Minibinder variants against N-(5'-phosphoribosyl)anthranilate isomerase

The target was N-(5'-phosphoribosyl)anthranilate isomerase from Bacilli.

Target sequence: MTQIKICGLKYRPDIEVAVEQGADMIGFVFAASKRQVTPDQARILARDIPETVKKVGVFVNESPAEINRIAAMVPLDIVQCHGQETSADLALINHPTIKAFPVKAGRMEGDITAYPDSLILLDAPATQFEGGSGETFDWEALGKTELPNDRLIVAGGLNAGNVGVAIQQFHPFAVDISSGVETNGTKDPEKIIAFIQKVRGAEENEL

Starting binder and first template: MTIEELRQKASNSGLNALVRIYLFFGAKILEQGGPDSAELIADQARKALNSADNEEAKEFIRRFAAEVFKRLAKQ

All structures and outcomes below were predicted by computation, and none was checked by experiment.

The first mutant carried L18A, in helix 2 of the binder, where the leucine had rested against target K54, I78 and F173. The modelled interface deteriorated sharply. No reliable binding pose emerged, which suggested that a methyl group was too small to supply the nonpolar contact needed here.

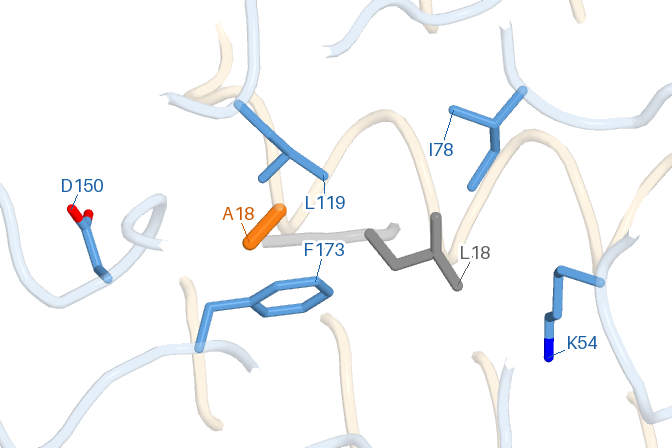
L18A, with the old side chain in gray, the new one in orange, and target residues including K54, I78 and F173 in blue. The close-ups each come from a single predicted structure, whose polar contacts are dashed; the discussion ignores those that don't recur across predictions.

A17G removed the neighbouring methyl group, which had touched target R151 and F173. The modelled interface was essentially unchanged, and the template kept alanine. G17 formed a backbone-to-backbone hydrogen bond with target D150, and binder I21 reached target I78, perhaps offsetting the lost packing.

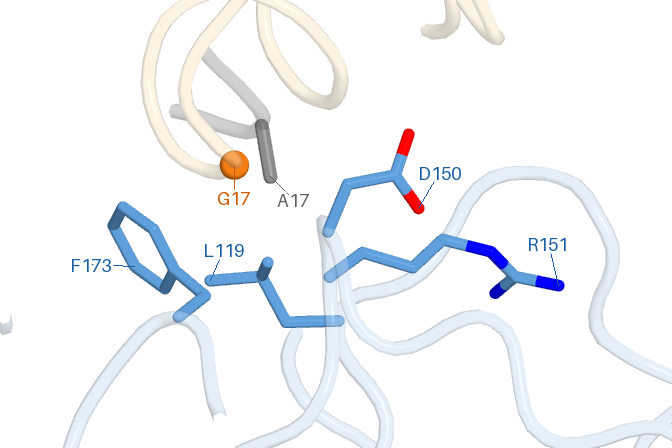
A17G beside target L119, D150, R151 and F173.

L18V put a shorter, beta-branched residue in place of the leucine lying against target K54, I78 and F173. A large deterioration of the modelled interface followed. The binder could not be placed with confidence, so hydrophobic character was apparently insufficient without reach.

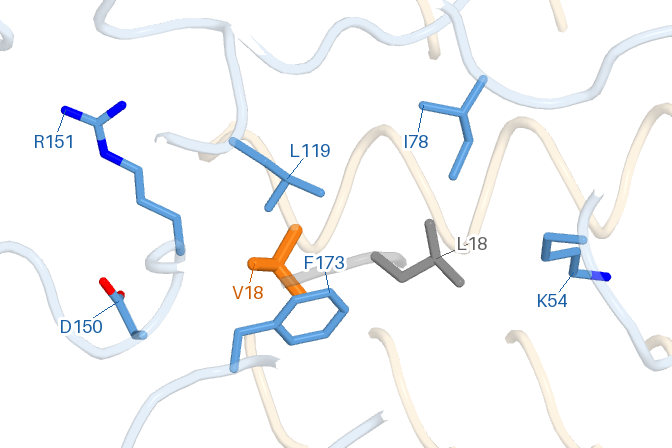
L18V among target residues including K54, I78 and F173.

In helix 1, S11R replaced a serine that had no consistent contact with the target. The modelled interface improved, and this mutant became the template. R11 formed a salt bridge with target D117, a loop residue already paired with binder R7. The long, positive side chain probably spanned a gap that serine could not.

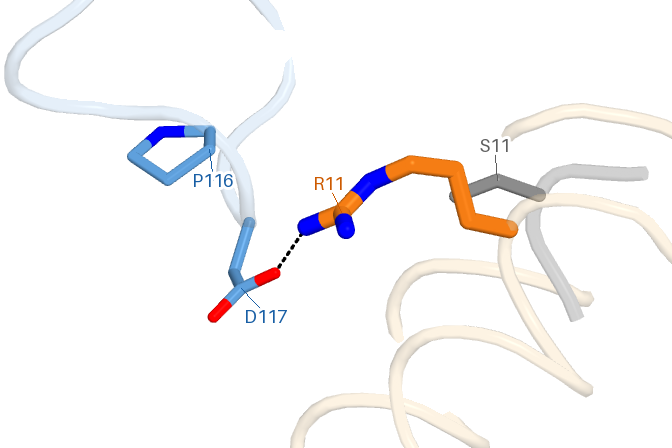
S11R with target P116 and D117.

L18F exchanged the leucine contacting target K54, I78 and F173 for an aromatic residue. This improved the modelled interface and was carried forward. F18 kept those partners and added target Q3, M25 and L119, all on strands, so the ring likely covered this largely nonpolar patch more fully. Binder R20 gained a hydrogen bond to the backbone of target D150, while binder Q32, Q44 and N50 lost their respective contacts with target A91, P96 and E51.

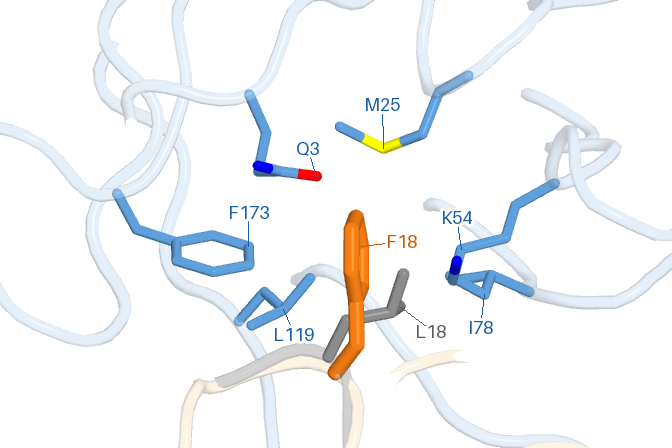
L18F with target Q3, M25, K54, I78, L119 and F173.

F18W enlarged the ring that now sat against target Q3, M25, K54, I78, L119 and F173. The modelled interface deteriorated. W18 touched the same residues and hydrogen-bonded to Q3, and binder Q32 regained its bond to target A91. However, binder I21 lost target I78, and binder S51 lost its hydrogen bond to target K54. The bulkier indole may have nudged its neighbours out of position.

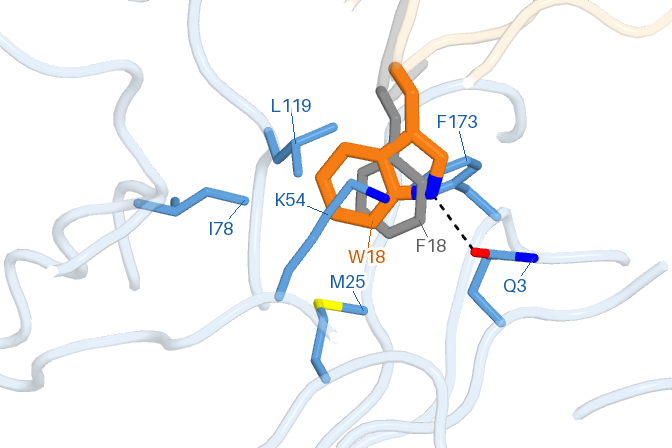
F18W with target Q3, M25, K54, I78, L119 and F173.

A17D introduced a negative charge where the binder's alanine met target R151 and F173. The modelled interface deteriorated markedly. D17 only grazed target Q3 and F173, binder F18 lost target I78 and L119, and binder R11 lost its salt bridge. New contacts from binder I21, K28 and Q32 did not compensate. Since glycine had been tolerated, the likely problem was fitting a larger, charged group beside the nonpolar patch.

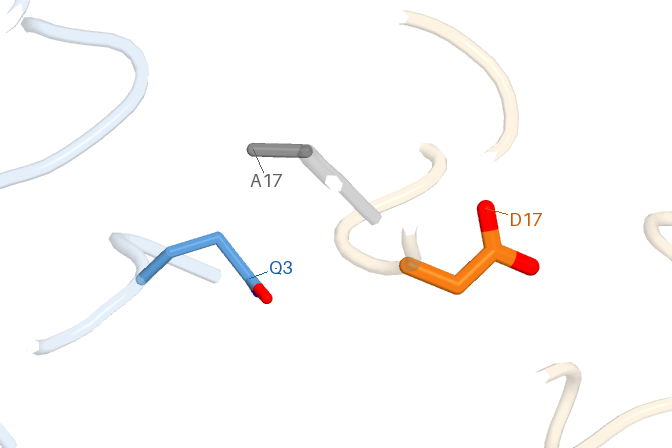
A17D near target Q3, with the old binder laid onto the new pose.

F18A removed the binder's ring from the patch around target M25, I78 and F173. The result was a severe deterioration of the modelled interface. As with L18A, no dependable pose was found, suggesting that the added R11 salt bridge could not stand in for this packing.

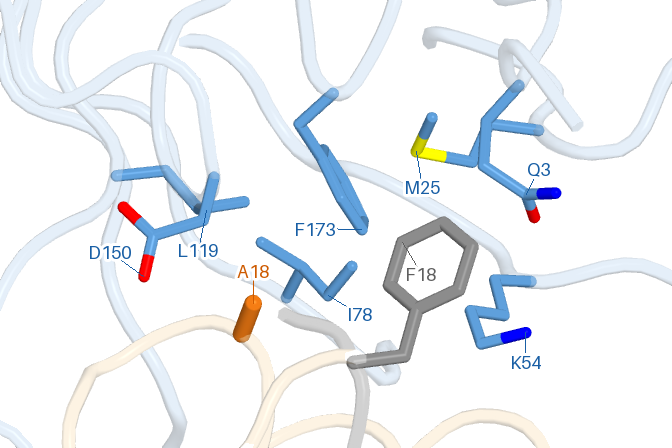
F18A among target residues including M25, I78, L119 and F173.

R11Y put tyrosine in place of the helix 1 arginine paired with target D117. With this replacement the modelled interface deteriorated. Y11 made no lasting contact, which suggested that arginine had helped through its charge and that size alone was not enough.

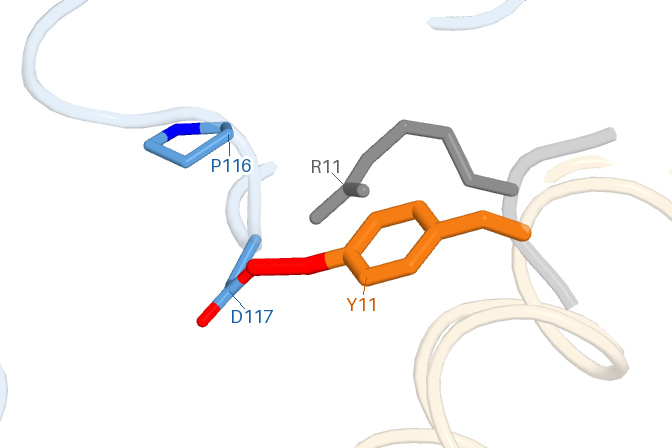
R11Y with target P116 and D117.

In helix 3, S51P replaced a serine that hydrogen-bonded to target K54. The modelled interface deteriorated greatly, and the prediction gave no trustworthy pose. Proline lacks both the hydroxyl and a backbone amide hydrogen, so it may have distorted the helix as well as removing the bond. This mutant could not separate the two effects.

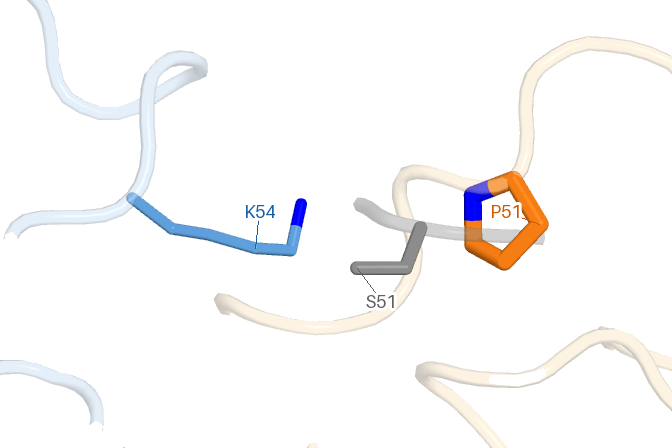
S51P near target K54, with the variant laid onto the earlier design's pose.

F24R placed a positive charge in helix 2, where phenylalanine had leaned on target D117. The modelled interface deteriorated. R24 kept that contact and added a salt bridge to D117, so the contacts did not explain the result. Possibly another arginine crowded a site already served by binder R7 and R11.

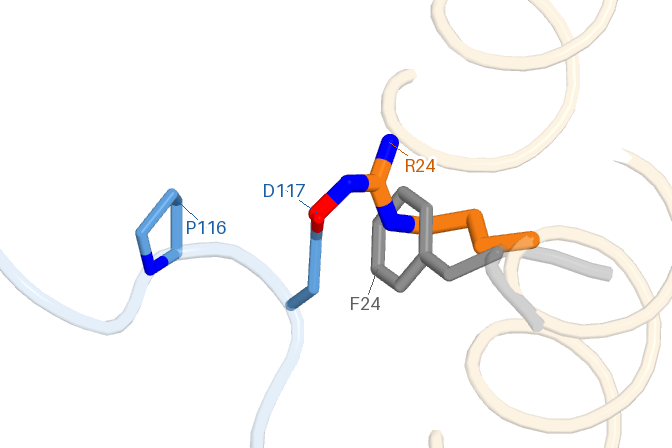
F24R with target P116 and D117.

R20N changed the helix 2 arginine that held target D150 through a salt bridge and a hydrogen bond to its backbone. Deterioration of the modelled interface was steep. N20 found no stable partner, presumably because the short, neutral amide could not reach the loop. Binder R11 also came close to the like-charged target R151, which may have added repulsion.

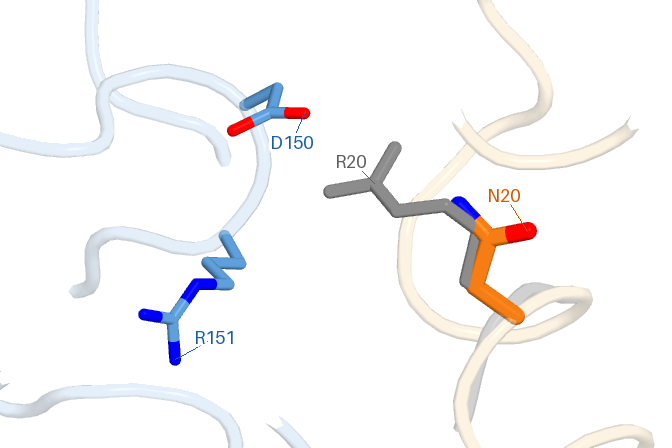
R20N with target D150 and R151.

F24A cut the binder's phenylalanine beside target D117 down to a methyl group. The modelled interface improved, and A24 entered the template. Alanine still touched D117, while binder R11 gained contact with target P116 and binder I21 with target S118. A small residue probably let this target loop settle closer than either phenylalanine or arginine had allowed.

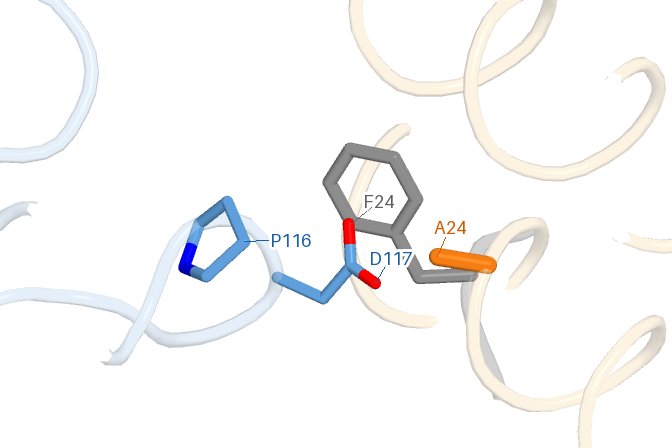
F24A with target P116 and D117.

F18Q substituted a polar amide for the ring covering target Q3, M25, K54, I78, L119 and F173. The modelled interface deteriorated heavily. Q18 retained only K54 and F173. Binder R20 and S51 lost their hydrogen bonds and binder I21 lost target I78, although binder Q32 bonded to target A91. Glutamine seemed poorly matched to the nonpolar side chains of this patch.

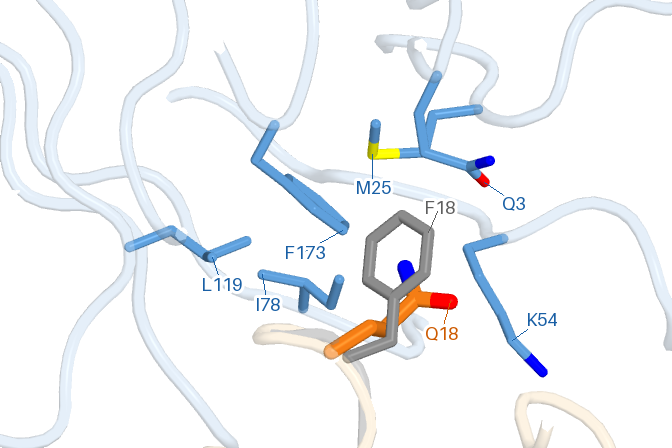
F18Q with target Q3, M25, K54, I78, L119 and F173.

L40R replaced a helix 3 leucine that had no regular contact with the target. An improvement in the modelled interface made this mutant the template. R40 only brushed target N94, too little to explain the gain. A charged side chain may simply have suited this peripheral position better.

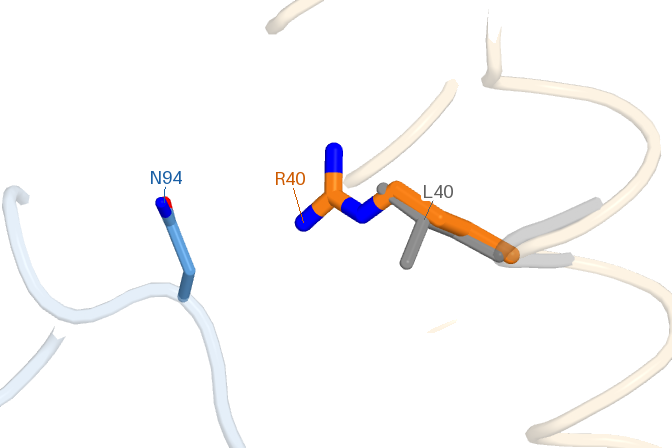
L40R near target N94.

R11E reversed the charge of the binder residue that lay against target P116 and paired with D117. The modelled interface deteriorated. E11 held neither partner, though binder N50 recovered its hydrogen bond to target E51. Together with serine and tyrosine, glutamate pointed to a preference for positive charge here.

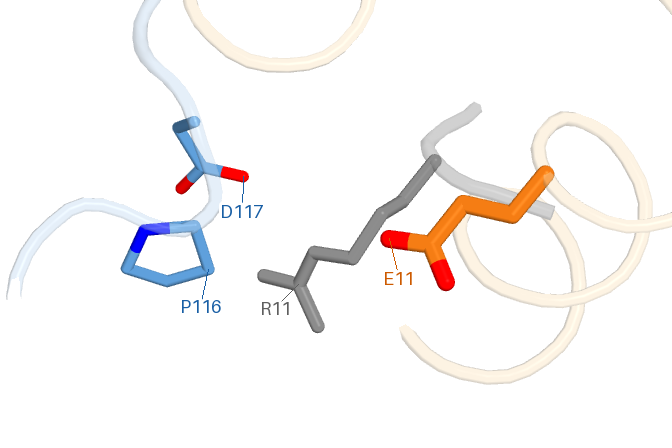
R11E with target P116 and D117.

I21V shortened the helix 2 isoleucine that touched target I78, P96, S118 and L119. The modelled interface held about level, and the template retained isoleucine. V21 lost only I78, so that contact appeared dispensable on its own.

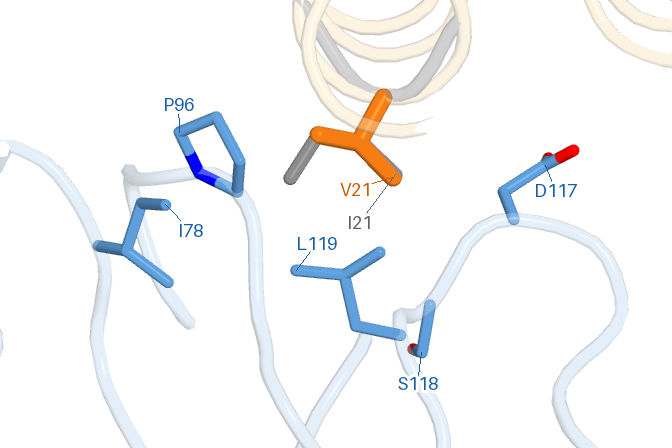
I21V with target I78, P96, D117, S118 and L119.

F18M set a flexible, nonpolar chain where the ring contacted target Q3, M25, K54, I78, L119 and F173. The modelled interface deteriorated. M18 missed Q3 and L119, binder R20 lost its hydrogen bond to the backbone of target D150, and binder I21 lost target I78. Methionine probably had suitable chemistry but lacked the breadth of the ring.

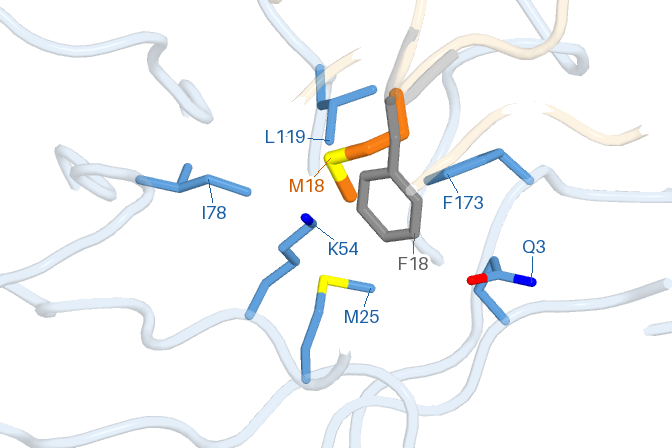
F18M with target Q3, M25, K54, I78, L119 and F173.

The best design combined S11R, L18F, F24A and L40R. Its modelled interface was confidently predicted and had improved greatly over that of the starting binder.

Final sequence: MTIEELRQKARNSGLNAFVRIYLAFGAKILEQGGPDSAERIADQARKALNSADNEEAKEFIRRFAAEVFKRLAKQ

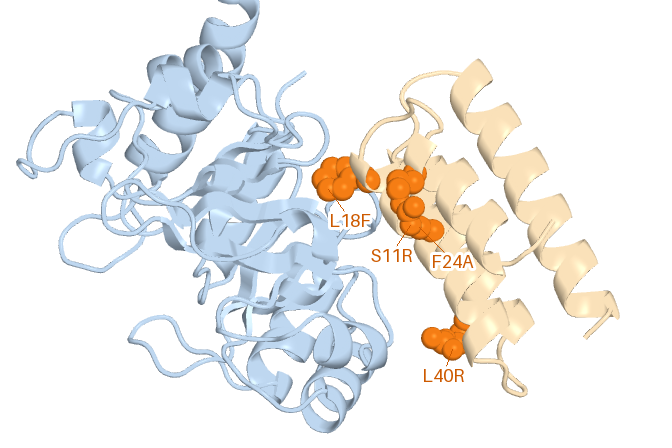
The whole final complex, with the target in pale blue, the binder in pale orange, and side chains that differ from the start as orange spheres.

Overall, the predictions favored a binder anchored by helix 2, with phenylalanine at position 18 covering the patch around target M25, I78, L119 and F173. Leucine, methionine and tryptophan served less well, and alanine, valine and glutamine far less. They also favored arginines at binder positions 11 and 20, facing target D117 and D150 respectively, and small residues at 17 and 24. Position 21 accepted isoleucine or valine, and arginine was preferred to leucine at 40 for unclear reasons.

Around this core, binder S51 hydrogen-bonded to target K54. Binder Y22, F25 and K28 lined the target stretch from L90 to P96, and binder R7, R46 and K47 paired with target D117, E51 and D77, although these six positions were never varied. The predictions argued against aspartate at binder position 17, proline at 51, giving up the arginine at 11 or 20, and adding one at 24, even though it formed a salt bridge.